Mutations at the interface between a minibinder and an HMA domain

The starting design was an 83-residue minibinder that laid two helices against a surface formed mostly by the strands of its target, an HMA domain-containing protein from Bacillota. All structures and outcomes were computed rather than measured, with each mutation judged by how a structure prediction model rated the interface.

Target sequence: MVKTFMINVENLKTDEDVKKIESYFETNLDGVEKLDINLSLKLVSVRYNDSIGSPKYILDAFNRLGYTVR

Starting design: SLPTEDEFFNSKYLLNLIASDLKEGRITGRKAVGSLQFVLRFVREMSPNVAGDPRARKLVKLGNKYLKRAKKAHAAEEAARNQ

Predicted structure:
């Protein structure tokens, strides 16, 4: 089943942050179907298949990349 | 305060976080408006028939309440900038 998980990323600051996150998700996380990042608002929406992915895997990815999720 | 797998709880959490950030001065009214609209868009995508979904109706009502506050704050910011 496809679900949406939304997070606030406190230290999301630059276009390079957006590119880093997008690249990581494309190469390392199966089950993520769409990633919507609004840099100005520091908001991210992740559409994922909950049979493969989970909010925990998504949060772990952001934390591994050095991002703080509120 | 980690997000949860429940999409409706996640949406409610973010609406409350944005309202708190505005109240505490961590974001402007302008950014609060945009952020609330961002969350409400995904509420509508999760539950396209809002009127038929009590969970979505509660979230939209809460979001609209916070949006009214955010728009008022934004207008005050604009008035102050123009003085």

On the binder's first helix, Glu7, Asn10 and Tyr13 hydrogen-bonded to the backbone of target Thr4, Met6 and Arg70, respectively, and Asp21 formed a salt bridge with that arginine. On the second helix, Phe38 lay against target Asn38, Leu43 and Ser45, while Val39 and Phe42 met target Met6.

The first design changed binder leucine 2 to valine and serine 35 to alanine, and predicted binding improved. Leu2 had made no lasting contact, whereas Val2 rested against target Phe5 and Leu59, and nearby binder Thr4 reached target Pro55. Ala35, like the serine, only grazed target Leu41 and Leu43. The new hydrophobic contacts offered a plausible explanation, although neither mutation was tested alone. Both were carried into the working design, the best sequence so far and the basis of each comparison.

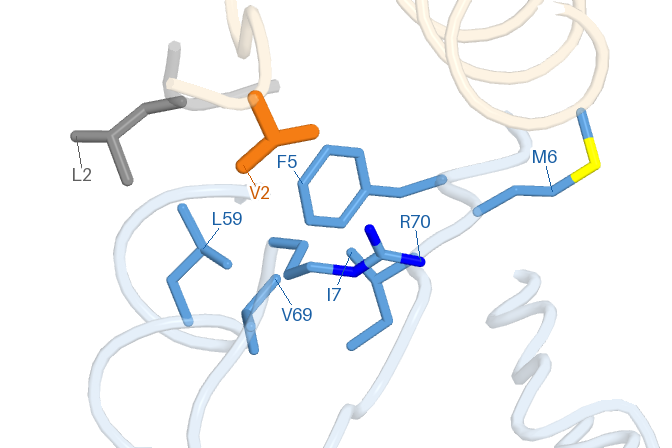
Leucine 2 to valine, with the old side chain in gray, the new one in orange, and target residues including Phe5 and Leu59 in blue. Here and below, any dashes link polar atoms that lie close in one sampled model; a bond that most other predictions lack is treated as absent in the text.

Mutating asparagine 10 to tyrosine and phenylalanine 42 to tyrosine lowered predicted affinity. Tyr10 touched target Phe5 and Pro55 but gave up the asparagine's hydrogen bond to the Met6 backbone. Tyr42 kept the phenylalanine's contacts and added a hydrogen bond to target Asp36. That addition may not have offset the lost backbone bond and the looser seating of binder Val2 and Thr4.

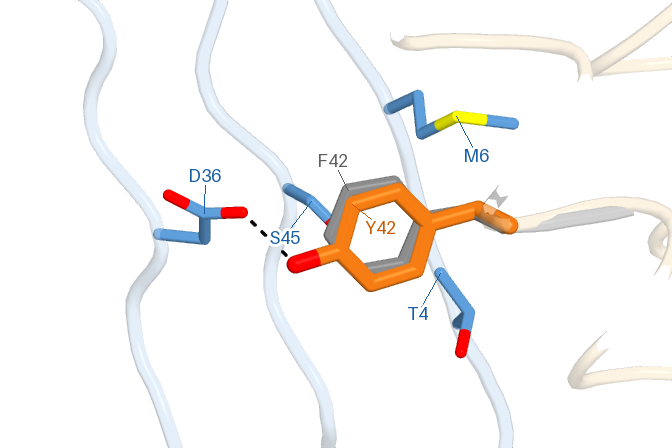
Phenylalanine 42 to tyrosine, beside target Thr4, Met6, Asp36 and Ser45.

With leucine 17 changed to glutamate and phenylalanine 38 to tyrosine, predicted binding was reduced. Leu17 had lain against target Asn8 and Arg70, but Glu17 scarcely reached the arginine despite its opposite charge. Tyr38 gained hydrogen bonds to target Asp36 and the Ser45 backbone. Lost leucine packing or the cost of burying a hydroxyl could have outweighed these bonds.

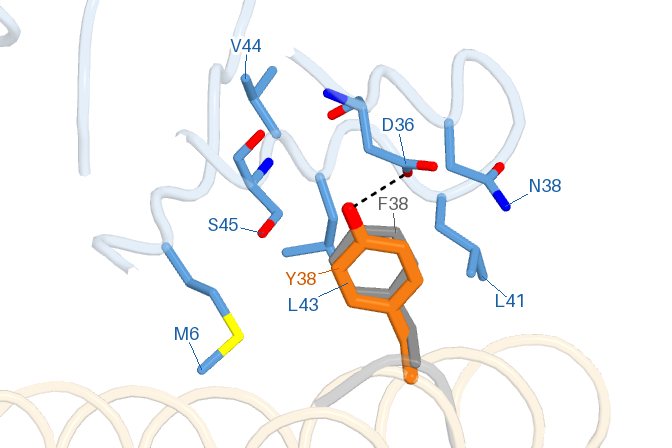
Phenylalanine 38 to tyrosine, among target residues including Asp36, Asn38, Leu43 and Ser45.

Changing glycine 34 to leucine gave higher predicted affinity. The glycine had only skimmed target Leu41, whereas the leucine packed against it, probably covering hydrophobic surface that a residue without a side chain could not. Binder Leu14 also reached target Leu43, and binder Arg41 formed a salt bridge with target Asp36, though close to the like charge of target Lys34. Leu34 joined the working design.

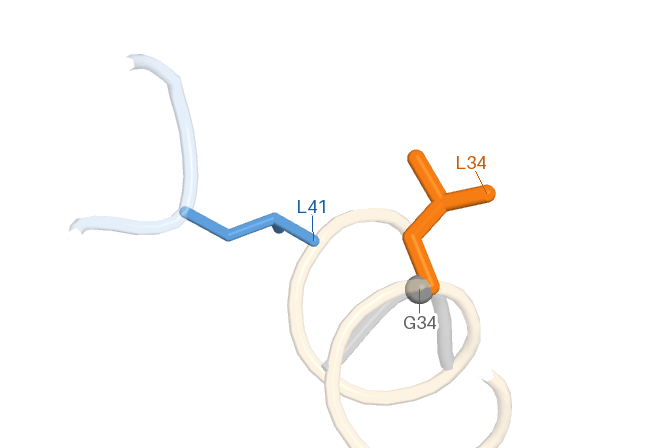
Glycine 34 to leucine, next to target Leu41.

The next design combined valine 2 to alanine with arginine 41 to tryptophan, and predicted binding was greatly reduced. The smaller Ala2 lost hold of target Phe5 and Leu59, while Trp41 forfeited the salt bridge to target Asp36 and found no stable partner. The binder also shifted on the target, perhaps because two separate anchors had gone at once.

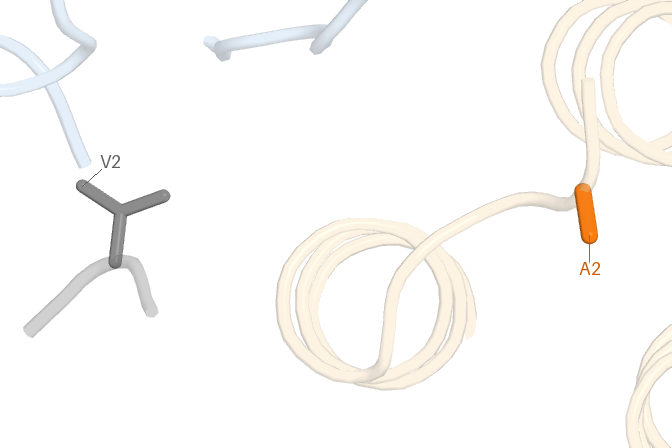
Valine 2 to alanine, with the old binder laid onto the new pose and no target residue near enough to draw.

Predicted affinity was lower after mutation of binder threonine 4 to serine. The threonine had sat against target Phe5 and Pro55, but serine, which lacks its methyl group, only brushed Phe5. The binder's N-terminal loop rearranged its contacts, with Pro3 and Glu5 engaging the target as Val2 left it. The methyl group therefore appeared to help seat this loop.

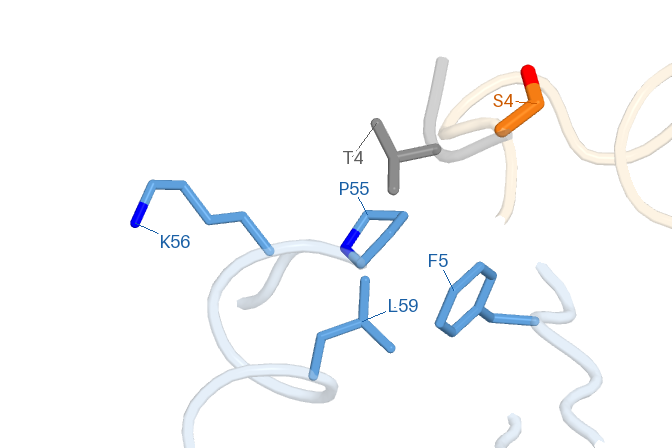
Binder threonine 4 to serine, with target Phe5, Pro55, Lys56 and Leu59.

Mutating arginine 26 to glutamate left predicted binding essentially unchanged. Arg26 had been near the like charge of target Arg70, and Glu26 removed that pairing without forming a lasting contact of its own. Any repulsion from this loop position was probably minor, and the working design kept its arginine.

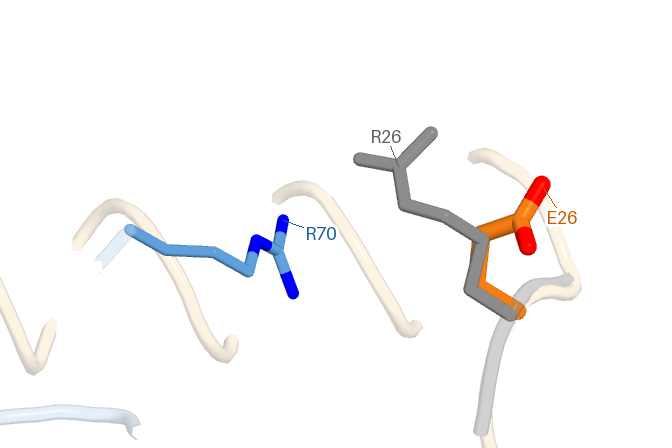
Arginine 26 to glutamate, shown with target Arg70.

Changing lysine 31 to glutamate reduced predicted binding. The lysine had made only glancing contact with target Ser40 and Leu41, and the glutamate likewise grazed Leu41. These marginal contacts did not explain the result.

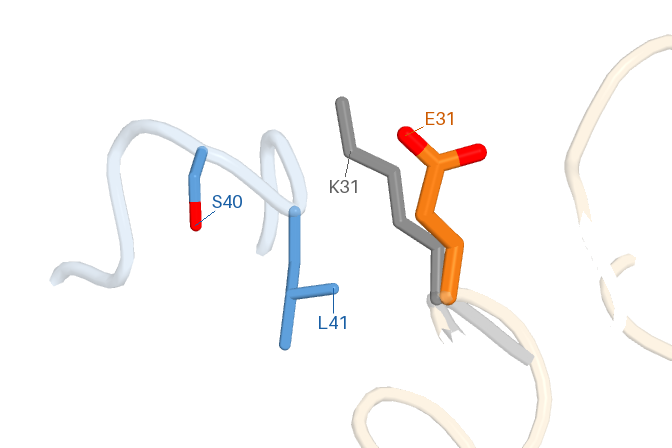
Lysine 31 to glutamate, near target Ser40 and Leu41.

A design pairing binder threonine 4 to aspartate with phenylalanine 42 to isoleucine had lower predicted affinity. Asp4 traded contact with target Phe5 and Pro55 for a salt bridge to target Lys3, and binder Val2 came away from its patch. Ile42 touched target Thr4 and Met6 but no longer reached Asp36 or Ser45. The new charge pair apparently did not repay the packing lost across the two sites.

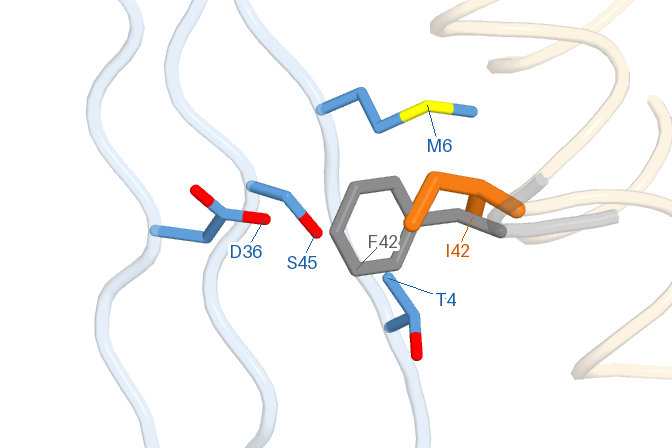
Phenylalanine 42 to isoleucine, with target Thr4, Met6, Asp36 and Ser45.

When binder threonine 4 to serine was combined with leucine 34 to arginine, predicted affinity was much lower. Ser4 again made little contact with target Phe5, and binder Val2 again disengaged. Arg34 still lay against target Leu41. Since the loss exceeded that from the serine alone, the arginine probably added to it, its charged group being a poor match for a hydrophobic partner.

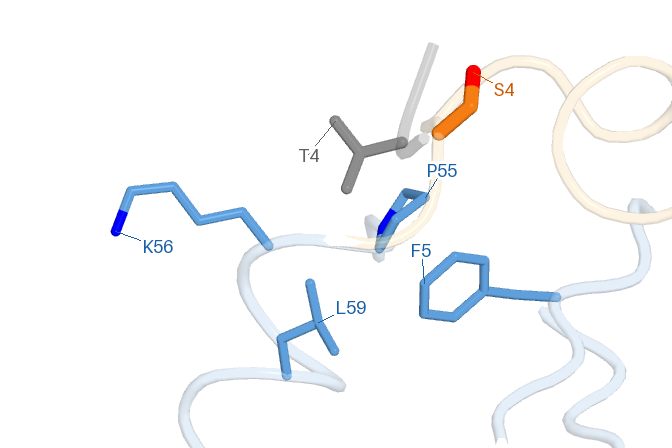
Binder threonine 4 to serine in the paired design, beside target Phe5, Pro55, Lys56 and Leu59.

Mutating glutamate 7 to isoleucine and leucine 17 to valine sharply reduced predicted binding. Glu7 had rested on target Lys3 and bonded to the target Thr4 backbone, which an isoleucine side chain cannot do. The shorter Val17 kept target Arg70 but lost Asn8, and binder Tyr13 lost its backbone hydrogen bond as well. The first helix seemed to have loosened at several points, though each mutation's share was unknown.

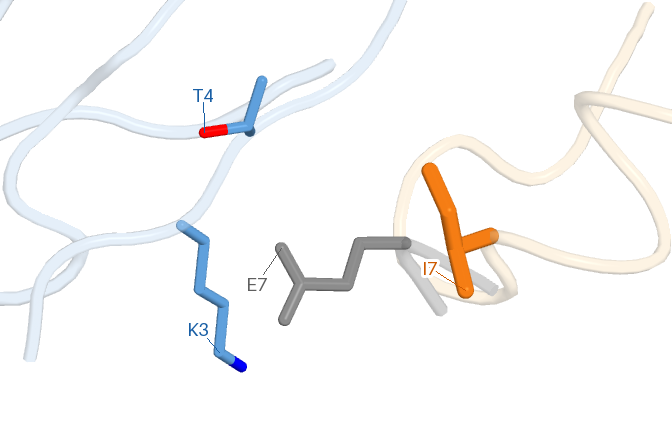
Glutamate 7 to isoleucine, beside target Lys3 and Thr4.

Serine 11 to phenylalanine, together with aspartate 21 to glutamate, gave far lower predicted affinity. The local contacts did not explain this: Phe11 lay against target Thr4 and Met6, where serine had hardly touched Met6, and Glu21 kept the salt bridge to target Arg70. Elsewhere, binder Tyr13 lost its backbone hydrogen bond and binder Leu14 left target Leu43, so the larger side chains may have disturbed the fit of the helix.

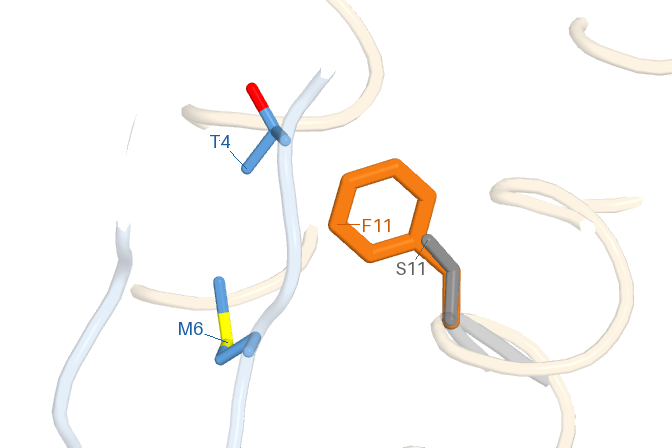
Serine 11 to phenylalanine, with target Thr4 and Met6.

Changing aspartate 21 to leucine greatly reduced predicted binding. Leucine is similar in shape but uncharged, so it could not preserve the salt bridge to target Arg70, and the binder could no longer be placed reliably on the target. This suggested that the charge pair helped to fix the binder's position.

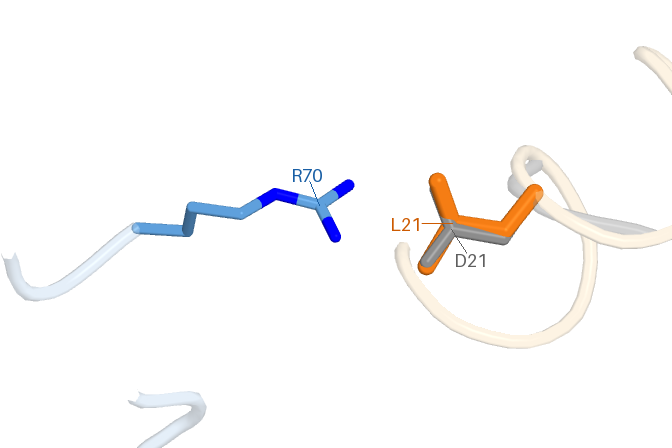
Aspartate 21 to leucine near target Arg70, with the variant laid onto the earlier design's pose.

For glutamate 7 to asparagine with asparagine 10 to tryptophan, predicted affinity was much lower. The original residues had bonded to the backbone of target Thr4 and Met6. Asn7 made only faint contacts, the bulky Trp10 settled against target Leu59, and the binder moved on the target. Those hydrogen bonds may have kept the helix in register with the strand.

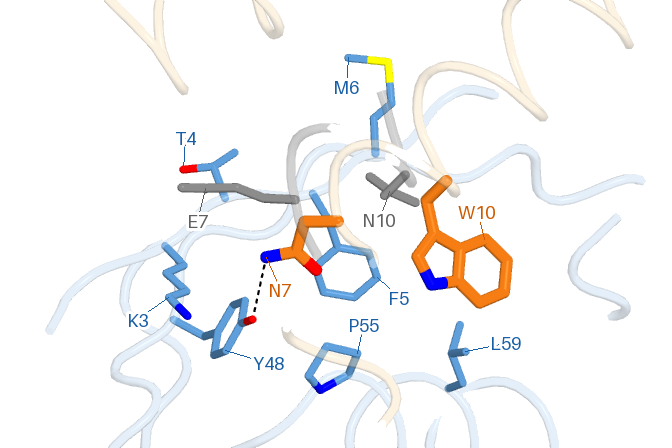
Asparagine 10 to tryptophan and glutamate 7 to asparagine, with target residues including Lys3, Thr4, Phe5, Met6 and Leu59.

Predicted binding was reduced when glutamate 7 was mutated to phenylalanine and alanine 35 to methionine. Phe7 lay against target Thr4 and Met6 but lacked the glutamate's backbone hydrogen bond. Met35 pressed against target Leu41 and Leu43, which alanine had only skimmed. The added hydrophobic contact apparently fell short of replacing the polar bond, although a cost from the methionine could not be excluded.

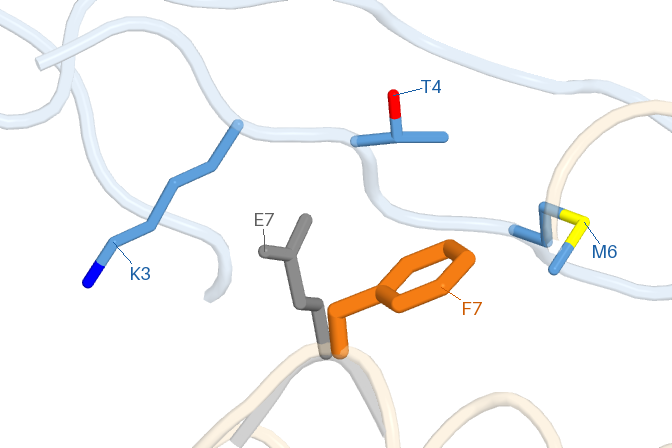
Glutamate 7 to phenylalanine, beside target Lys3, Thr4 and Met6.

Mutating tyrosine 13 to arginine lowered predicted affinity. Arg13 kept the hydrogen bond to the backbone of target Arg70 but lost the tyrosine's packing against that residue, and binder Val2 and Thr4 slipped off target Phe5. An aromatic ring probably suited the neighborhood of the target's arginine better than another positive charge did.

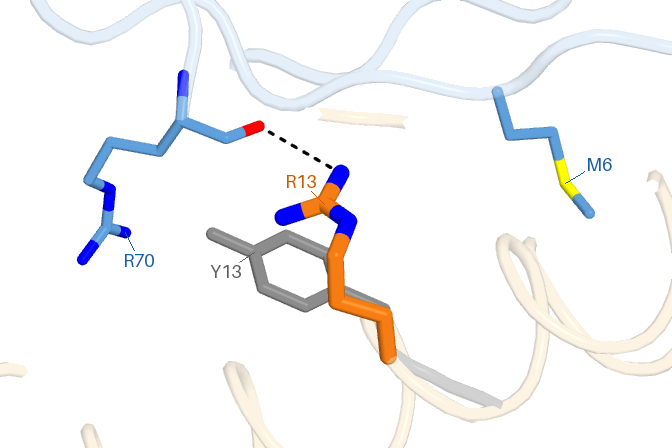
Tyrosine 13 to arginine, with target Met6 and Arg70.

The best design overall carried leucine 2 to valine, glycine 34 to leucine and serine 35 to alanine. Its predicted affinity was much higher than that of the starting design, and its interface was modelled with confidence.

Final design: SVPTEDEFFNSKYLLNLIASDLKEGRITGRKAVLALQFVLRFVREMSPNVAGDPRARKLVKLGNKYLKRAKKAHAAEEAARNQ

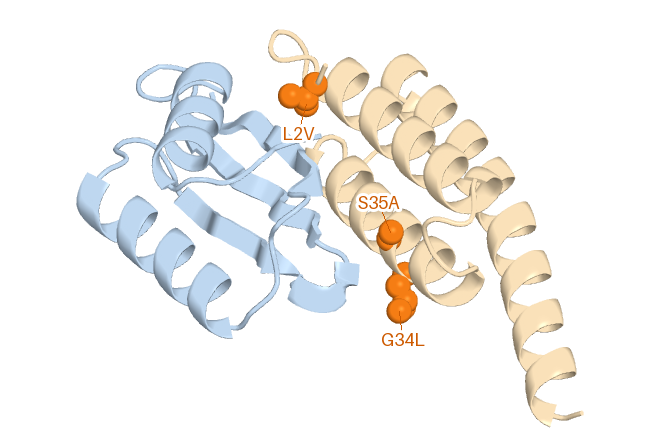
The whole final complex, with the target in pale blue, the binder in pale orange and the side chains that differ from the start as orange spheres.

Taken together, the predictions favored a binder that combined well-placed polar anchors with hydrophobic packing. On the first helix, the anchors were Glu7 and Asn10, bonding to the backbone of target Thr4 and Met6, and the aromatic Tyr13 and acidic Asp21, gathered with Leu17 around target Arg70. Across the target's strands, binder Leu14, Phe38, Val39 and Phe42 covered the surface around Met6, Leu43 and Ser45, and binder Arg41 paired with target Asp36. Several of these positions were changed only in pairs, and Leu14 and Val39 not at all, so their individual requirements remained less certain.

The predictions also favored small branched side chains in the binder's N-terminal loop, Val2 and Thr4, against target Phe5, Pro55 and Leu59, and a leucine at binder position 34 against target Leu41. They argued against trimming those loop residues, placing arginine at binder position 13 or 34 or glutamate at 31, removing the charge at 21, and exchanging the hydrogen bonds at 7 and 10 for hydrophobic bulk.